User: The target is very short patch repair endonuclease; the sequence shown may be only one domain of it.
Target sequence: MADVHTPEQRSFNMSRVKSKDTKPELMVRKFLHAHGFRYKLHDNTLPGKPDIVLPKYKTVIFVHGCFYHGHEGCRYFVVPKTRTEWWLNKINGNRLRDAANNARISEANWRIVTVFECELKPKSRQLTLQNLLGLLKPIST
Starting nanobody, numbered straight along the chain: QVQLQESGGGLVQAGGSLRLSCAVSGISFGSTKFYWYRQAPGKQRELVAIIESSGFIVYADSAKGRFTISRDNTKNTVYLQMDNLKPEDTAVYYCNARIARQRYWGQGTQVTVSS

Here is the predicted structure of the unmutated complex.
Amino acid sequence: MADVHTPEQRSFNMSRVKSKDTKPELMVRKFLHAHGFRYKLHDNTLPGKPDIVLPKYKTVIFVHGCFYHGHEGCRYFVVPKTRTEWWLNKINGNRLRDAANNARISEANWRIVTVFECELKPKSRQLTLQNLLGLLKPIST
Amino acid sequence: QVQLQESGGGLVQAGGSLRLSCAVSGISFGSTKFYWYRQAPGKQRELVAIIESSGFIVYADSAKGRFTISRDNTKNTVYLQMDNLKPEDTAVYYCNARIARQRYWGQGTQVTVSS
Repeated sequence: MADVHTPEQRSFNMSRVKSKDTKPELMVRKFLHAHGFRYKLHDNTLPGKPDIVLPKYKTVIFVHGCFYHGHEGCRYFVVPKTRTEWWLNKINGNRLRDAANNARISEANWRIVTVFECELKPKSRQLTLQNLLGLLKPIST
Repeated sequence: QVQLQESGGGLVQAGGSLRLSCAVSGISFGSTKFYWYRQAPGKQRELVAIIESSGFIVYADSAKGRFTISRDNTKNTVYLQMDNLKPEDTAVYYCNARIARQRYWGQGTQVTVSS
């Protein structure tokens, strides 16, 4: 039997994460589009230039690299042993800037969602994207 | 349900000290990153300090040398020790937590520093 792929193996989720299109932000945007969410890119009216803006849900999404945003407890965040103080100052500066921007966005009554790149690796990707979908749905009280 | 409750604010004379507490429930405290922010009247909310789940700490310039953030995983509580207080430190102080992908705010506690 020759190399025949099932429809599921050719699904949008699998075929869209091939090597040349594997930007974590692009992955999240394609998932949102496939599930009917409308979003804005490059909305300069908000502090921190969020990667994805969902006005209908009053929600912004940041897609952060684990190294430059200092994702503590992540195996992909390792401070270099050379120029260690310089790198810590750089990373801590990013942490402070991220925190400051988050406060300004919160004061404008936007919900902030952060996704780190390690959470979009193949093993965790589907759970992360499903969790994101659940966060965007309204909860009846 | 995630709850953050700040306490320990109040009126204090310049040069004095206060210890703020943030009692936390409804989340896995040990895996949570915490922040202290403050907001003075008519000003933007500003970062004071960050404490990572690992215990690693980062201070904003305004807090260095006078404020100490800490966490007690056995009491599920985050602290901000504030020493040598100045009238410029007058603000509502907010605890903030990040766990997973979302952020949670406390309701704030008022700190007033008189000259």
Everything said here about structure or binding is a computed prediction, and nothing has been measured. The first step is I50V/Y59L, both in CDR2. I50 packs against the target's R95 and L96, while Y59 only grazes L96. How would I50V/Y59L change the interaction with the target?

Expert: It is predicted to weaken it greatly. The model no longer settles on a dependable placement for the binder, so there are no new contacts to read. Both replacements shrink a side chain near L96, which may cost nonpolar contact, but the pair can't say which one matters more. The starting design remains the best design so far.

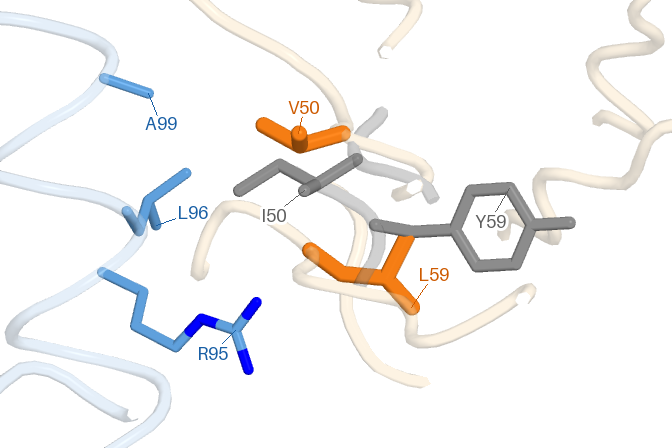
I50V/Y59L beside target residues R95, L96 and A99, with the old side chains in gray, the new ones in orange and the target in blue. Only one of the repeated predictions is pictured each time, with dashes for its possible hydrogen bonds; only those that persist from model to model count as bonds in the text.

User: Next is E52R/R103F. E52, in CDR2, packs against the target's E72 and forms a salt bridge with R95. R103, in CDR3, packs on N102 and I112. I wonder if you could help me understand the effect of E52R/R103F on how well the binder recognises the target.

Expert: Recognition suffers badly in the prediction. R52 now pairs with E72 instead of R95, and F103 keeps the contacts with N102 and I112. Elsewhere, F56 loses N92, R98 loses F116 and R101 loses a hydrogen bond to N131. One likely problem is that R52 brings a positive charge close to the target's R95, though F103 could share the blame. Neither replacement is kept.

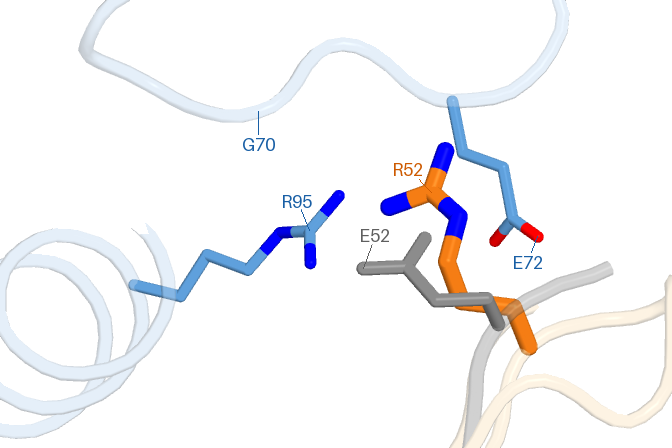
E52R near target residues G70, E72 and R95.

User: The next step is V58L/R98L, again on the starting design. V58, in CDR2, packs on the target's N92 and L96; R98, in CDR3, packs on F116. If V58L/R98L were made, would you call the result a stronger or weaker binder?

Expert: Stronger, by prediction. L58 holds N92 and L96 and adds R95, while L98 has no steady contact with the target. There are losses too: I50 no longer packs on R95, E52 gives up its salt bridge there, and F56 leaves N92. The larger nonpolar side chain at 58 plausibly helps, but R98L came with it, so the credit stays shared. Both replacements carry forward.

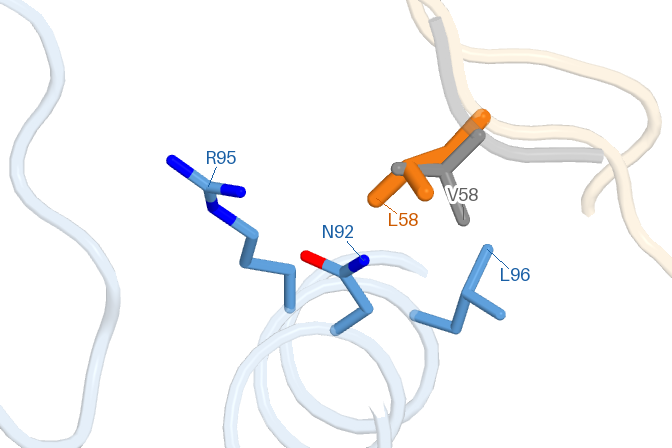
V58L against target residues N92, R95 and L96.

User: On that new best design, take F56W/Y59S, both in CDR2. F56 packs on the target's R95, and Y59 just brushes L96. How would F56W/Y59S change the interaction with the target?

Expert: The prediction is that it would weaken it. W56 still packs on R95 and reaches F77 as well, S59 grazes L96 much as Y59 did, and E52 regains its salt bridge with R95. On paper that looks like a gain, so the contacts don't explain the result. The best design so far keeps F56 and Y59.

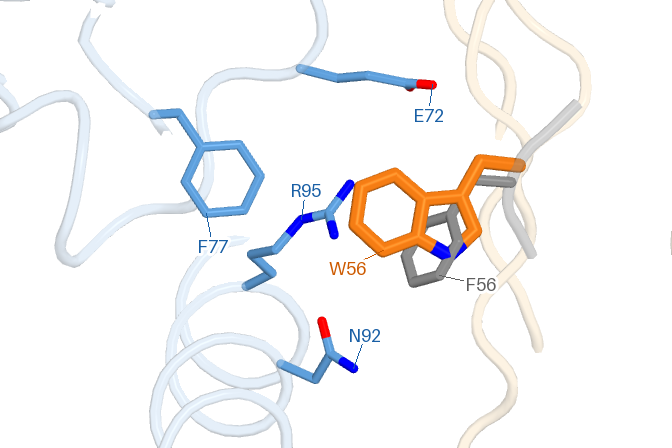
F56W with target residues E72, F77, N92 and R95.

User: Now I50V by itself. In the best design so far, I50 makes light contact with the target's R95, L96 and A99. I wonder if you could help me understand the effect of I50V on how well the binder recognises the target.

Expert: Recognition suffers, according to the prediction. V50 has no steady contact with the target at all. Valine is slightly smaller than isoleucine, and that small loss of nonpolar surface is probably enough to leave L96 and A99 out of reach. I50 stays.

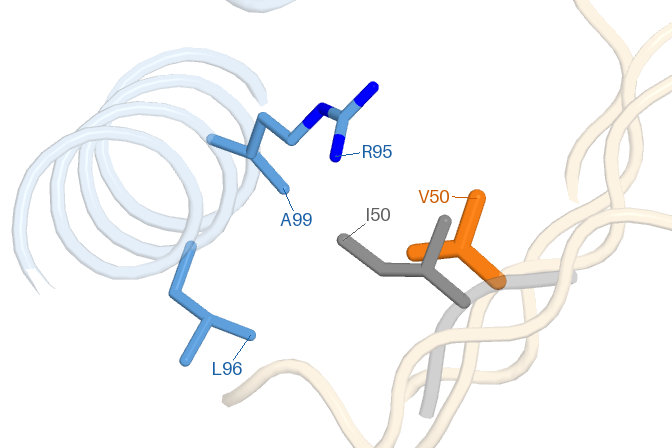
I50V facing target residues R95, L96 and A99.

User: The next step moves to CDR3 with R101G. R101 packs on the target's V113 and T114, pairs backbone to backbone with T114, forms a salt bridge with E119 and hydrogen-bonds to T128. If R101G were made, would you call the result a stronger or weaker binder?

Expert: Much weaker, the model predicts. G101 only skims I112, V113 and T114, and the hydrogen bonds and salt bridge are gone. Glycine has no side chain to offer, which likely explains much of the loss. R101 stays in the best design so far.

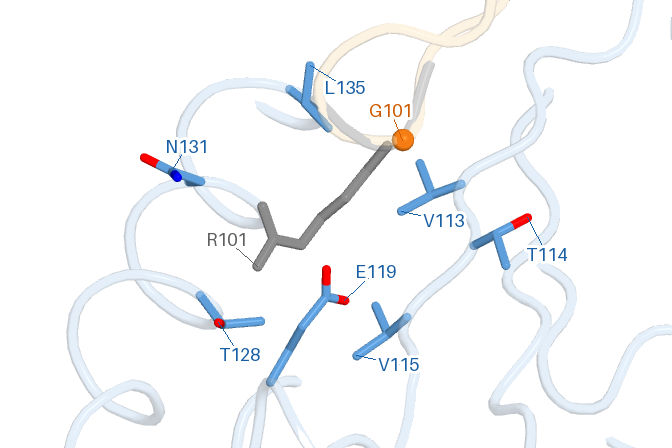
R101G among target residues V113, T114, V115, E119, T128, N131 and L135.

User: Back in CDR2, consider L58M. L58 packs on the target's N92, R95 and L96. How would L58M change the interaction with the target?

Expert: It is expected to weaken it. M58 still packs on N92 and R95 but loses L96. E52 recovers its salt bridge with R95, yet that doesn't make up the difference. The lost nonpolar contact with L96 is the likeliest reason. L58 is retained.

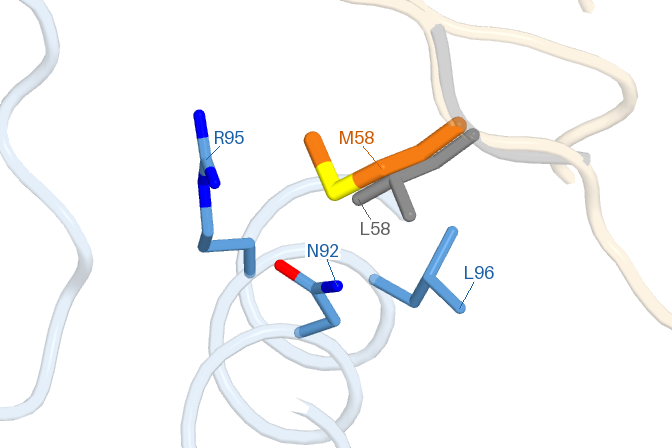
L58M near target residues N92, R95 and L96.

User: Then E52Y alone. In the best design so far, E52 packs on the target's E72 but has no steady salt bridge with R95. I wonder if you could help me understand the effect of E52Y on how well the binder recognises the target.

Expert: Recognition improves in the prediction. Y52 packs on both E72 and R95 and hydrogen-bonds to R95. This comes despite losses in the framework, where Q44 drops a hydrogen bond to R104 and R45 loses its packing and salt bridge with E107. A neutral aromatic ring probably suits this spot better than a negative charge beside the target's own E72. Y52 joins the best design so far.

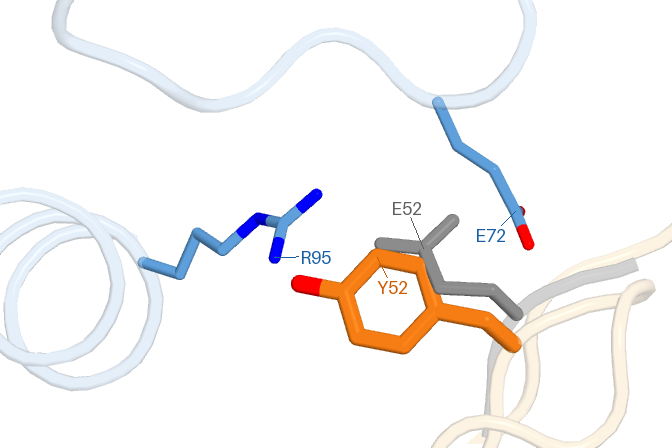
E52Y beside target residues E72 and R95.

User: With Y52 in place, the next replacement is I50Q. I50 lightly touches the target's R95, L96 and A99. If I50Q were made, would you call the result a stronger or weaker binder?

Expert: Far weaker, by prediction. Q50 grazes the same three residues, so the contact list alone doesn't account for the drop. A plausible reason is polarity: glutamine puts an amide beside nonpolar L96 and A99, where isoleucine is a better match. I50 stays.

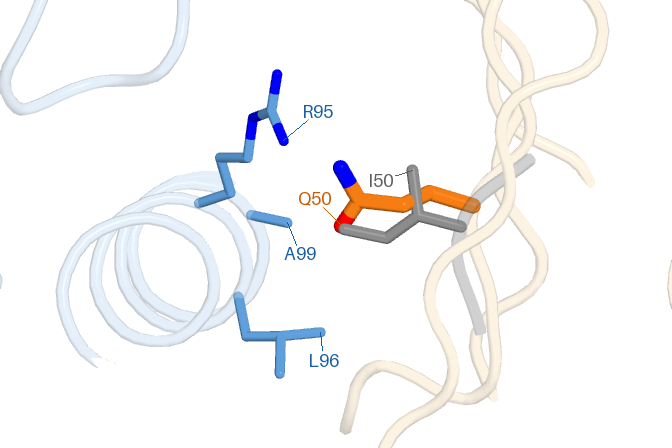
I50Q against target residues R95, L96 and A99.

User: R101G comes up again, this time alongside Y52. R101 now packs on the target's V113 and T114, forms a salt bridge with E119 and hydrogen-bonds to T128 and N131. How would R101G change the interaction with the target?

Expert: It would weaken it, the prediction says, though less severely than before Y52 was present. G101 again only skims I112, V113 and T114, and W105 also loses its hydrogen bond to S106. The missing side chain is again the likely cause. The best design so far still carries R101.

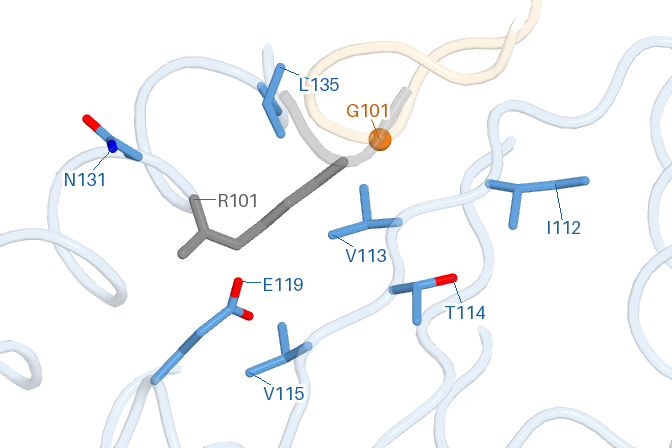
R101G, on the design with Y52, near target residues I112, V113, T114, V115, E119, N131 and L135.

User: The next step is Y52L/S54P, both in CDR2. Y52 packs on the target's E72 and R95 and hydrogen-bonds to R95; S54 hydrogen-bonds to E72 through both its backbone and its side chain. I wonder if you could help me understand the effect of Y52L/S54P on how well the binder recognises the target.

Expert: Recognition suffers severely in the prediction. L52 packs only on R95, and P54 merely grazes E72. F56 gains packing on R95 and R101 gains packing on L135, but neither rescues the design. Leucine and proline side chains can't hydrogen-bond, so the lost polar links to E72 and R95 are a reasonable suspect, with the two replacements' shares unknown. Neither is adopted.

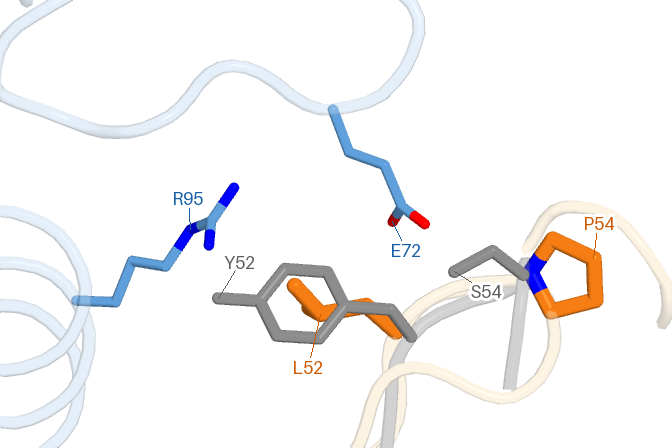
Y52L/S54P next to target residues E72 and R95.

User: Now F56Y/R101N, one replacement in CDR2 and one in CDR3. F56 lightly touches the target's N92 and R95. R101 packs on V113 and T114, has its salt bridge with E119 and hydrogen-bonds to T128 and N131. If F56Y/R101N were made, would you call the result a stronger or weaker binder?

Expert: Stronger, the model predicts. Y56 hydrogen-bonds to N92. N101 packs on V113, and its side chain hydrogen-bonds to the backbone of T114, but the links to E119, T128 and N131 go. R45 also leaves A103, Q102 leaves L135 and W105 loses its bond to S106. The new polar contacts may outweigh those losses, though the pair doesn't show which replacement helps. Both carry forward.

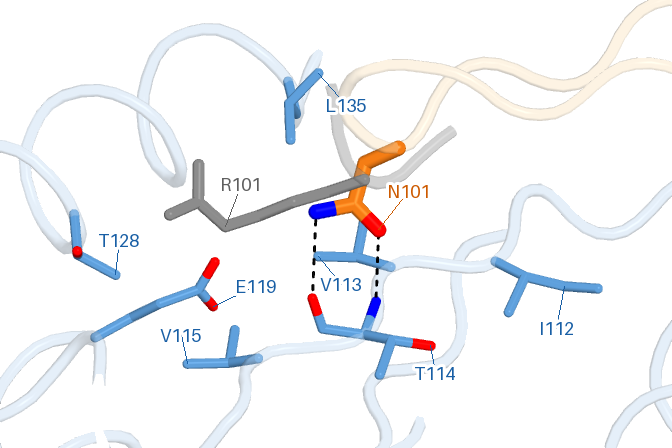
R101N among target residues I112, V113, T114, V115, E119, T128 and L135.

User: On this updated design, take L58H. L58 packs on the target's N92, R95 and L96. How would L58H change the interaction with the target?

Expert: It would weaken it greatly, by prediction. The binder's placement becomes too uncertain to list contacts for H58. Histidine is more polar than leucine, which probably makes it a poor partner for L96. L58 remains.

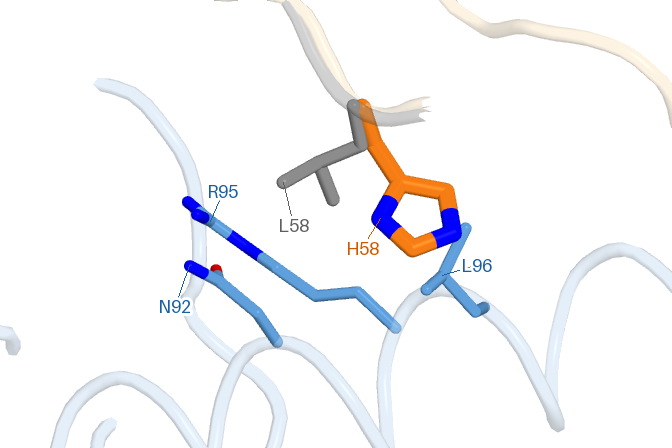
L58H, laid onto the earlier design's pose, with target residues N92, R95 and L96.

User: Next comes S54E/L58T. S54 hydrogen-bonds to the target's E72 through backbone and side chain, and L58 has the same three neighbours as before. I wonder if you could help me understand the effect of S54E/L58T on how well the binder recognises the target.

Expert: Recognition is predicted to suffer badly, and again no trustworthy placement emerges. E54 would put a negative charge near the target's negative E72, while T58 is smaller and more polar than leucine. Either could hurt, and the step can't separate them. S54 and L58 both stay.

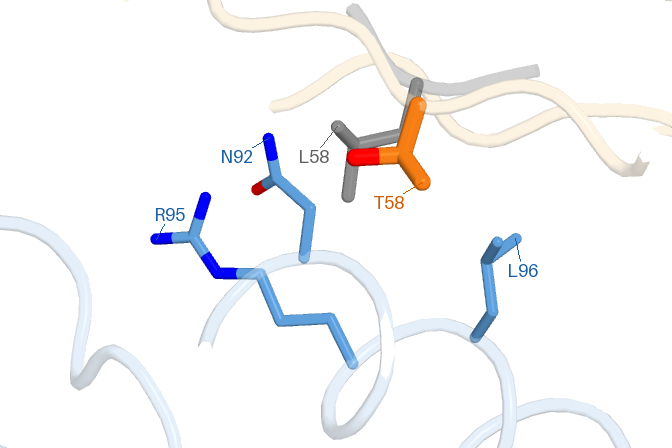
L58T near target residues N92, R95 and L96.

User: The following step is Y56R/L58F. Y56 hydrogen-bonds to the target's N92, and L58 packs on N92, R95 and L96. If Y56R/L58F were made, would you call the result a stronger or weaker binder?

Expert: Much weaker, in the prediction, with no reliable pose to inspect. R56 would add positive charge in a region that already holds the target's R95, and F58 is bulkier than leucine. Those are possible reasons, not separable ones. The best design so far is unchanged.

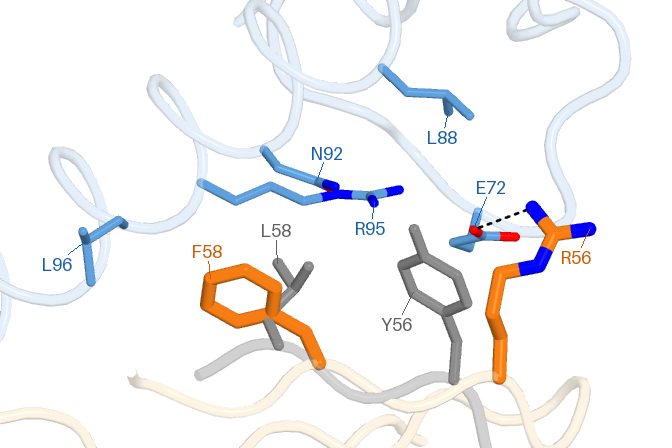
Y56R/L58F around target residues E72, L88, N92, R95 and L96.

User: Consider G30S/R103N. G30, in CDR1, has no steady contact with the target, and R103, in CDR3, packs on N102. How would G30S/R103N change the interaction with the target?

Expert: It likely wouldn't change it, going by the prediction. S30 still makes no steady contact. N103 hydrogen-bonds to N102 and S106, and R45 regains a salt bridge with E107, yet these additions bring no clear benefit, and the contacts don't say why. The best design so far keeps G30 and R103.

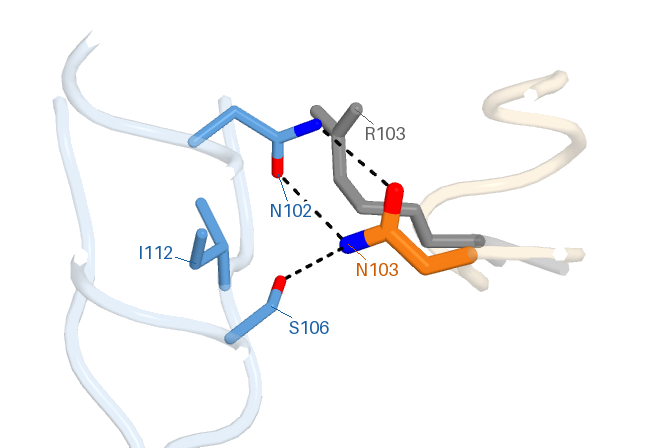
R103N with target residues N102, S106 and I112.

User: Then I50R/S53Y, both in CDR2. I50 lightly touches the target's R95, L96 and A99, and S53 hydrogen-bonds to E72 through backbone and side chain. I wonder if you could help me understand the effect of I50R/S53Y on how well the binder recognises the target.

Expert: Recognition suffers heavily in the prediction, and the modelled placement is no longer dependable. R50 would set a positive charge near the target's R95 and beside nonpolar L96 and A99, a likely mismatch. Y53 is also much larger than serine, so the blame can't be assigned to one replacement. I50 and S53 stay.

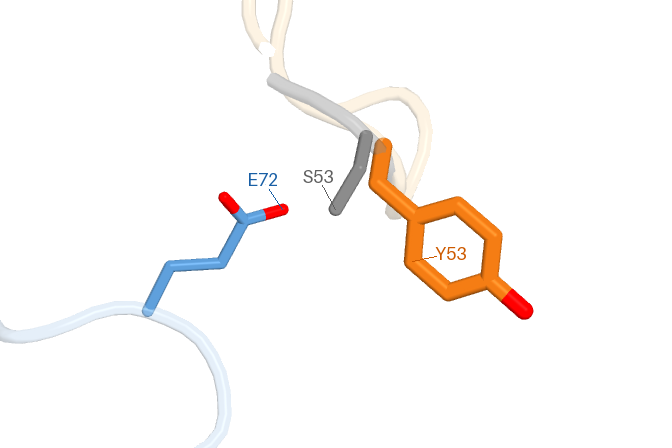
S53Y, laid onto the earlier design's pose, beside target residue E72.

User: Last, R103Q on its own. R103 packs on the target's N102. If R103Q were made, would you call the result a stronger or weaker binder?

Expert: Neither; the prediction is comparable to before. Q103 lightly touches N102, S106 and I112. Swapping a charged side chain for a neutral polar one makes little difference, which suggests that the positive charge isn't essential here. R103 is retained.

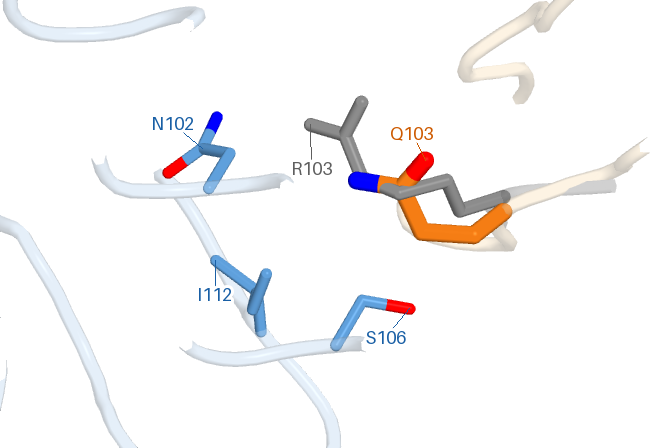
R103Q near target residues N102, S106 and I112.

User: Which design comes out best overall?

Expert: The one from the F56Y/R101N step, which carries V58L, R98L, E52Y, F56Y and R101N. It is predicted to bind far better than the starting design.
Final design: QVQLQESGGGLVQAGGSLRLSCAVSGISFGSTKFYWYRQAPGKQRELVAIIYSSGYILYADSAKGRFTISRDNTKNTVYLQMDNLKPEDTAVYYCNALIANQRYWGQGTQVTVSS

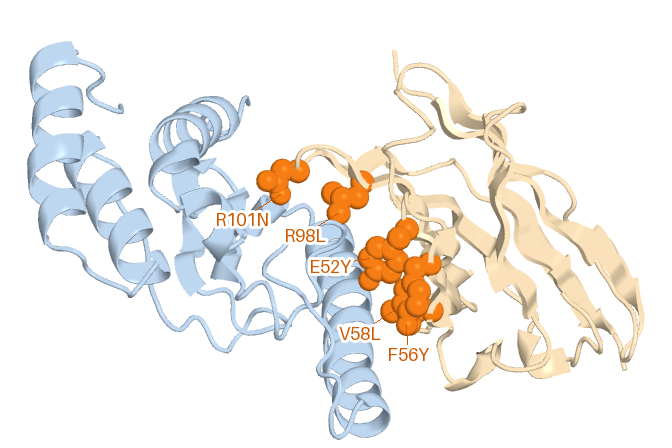
The whole final complex, with the target in pale blue, the binder in pale orange and the side chains that differ from the start as orange spheres.

User: So what does this target want from a binder?

Expert: The predictions favor a nonpolar centre with polar contacts around it. At 58, leucine covers N92, R95 and L96; methionine and histidine alone are predicted weaker, and threonine and phenylalanine fail in pairs. At 50, keep isoleucine near L96 and A99: valine costs something and glutamine far more. Framework residues Y35, Y37 and L47 support the same area around A99, though no step tests them.

At 52, tyrosine suits the space between E72 and R95, and it is the one gain here that a single replacement isolates. S53 and S54 both hydrogen-bond to E72, so small polar side chains look sensible, but their replacements were tested only in pairs. At 56, tyrosine's bond to N92 looks useful, with its credit shared with N101.

At 101, avoid glycine; a side chain that engages V113 and T114 is favored, and asparagine does this without arginine's salt bridge. Position 103 tolerates asparagine or glutamine, so it offers freedom rather than an obvious gain. Above all, be wary of adding positive charge near R95 or negative charge near E72, a caution that rests mostly on paired replacements.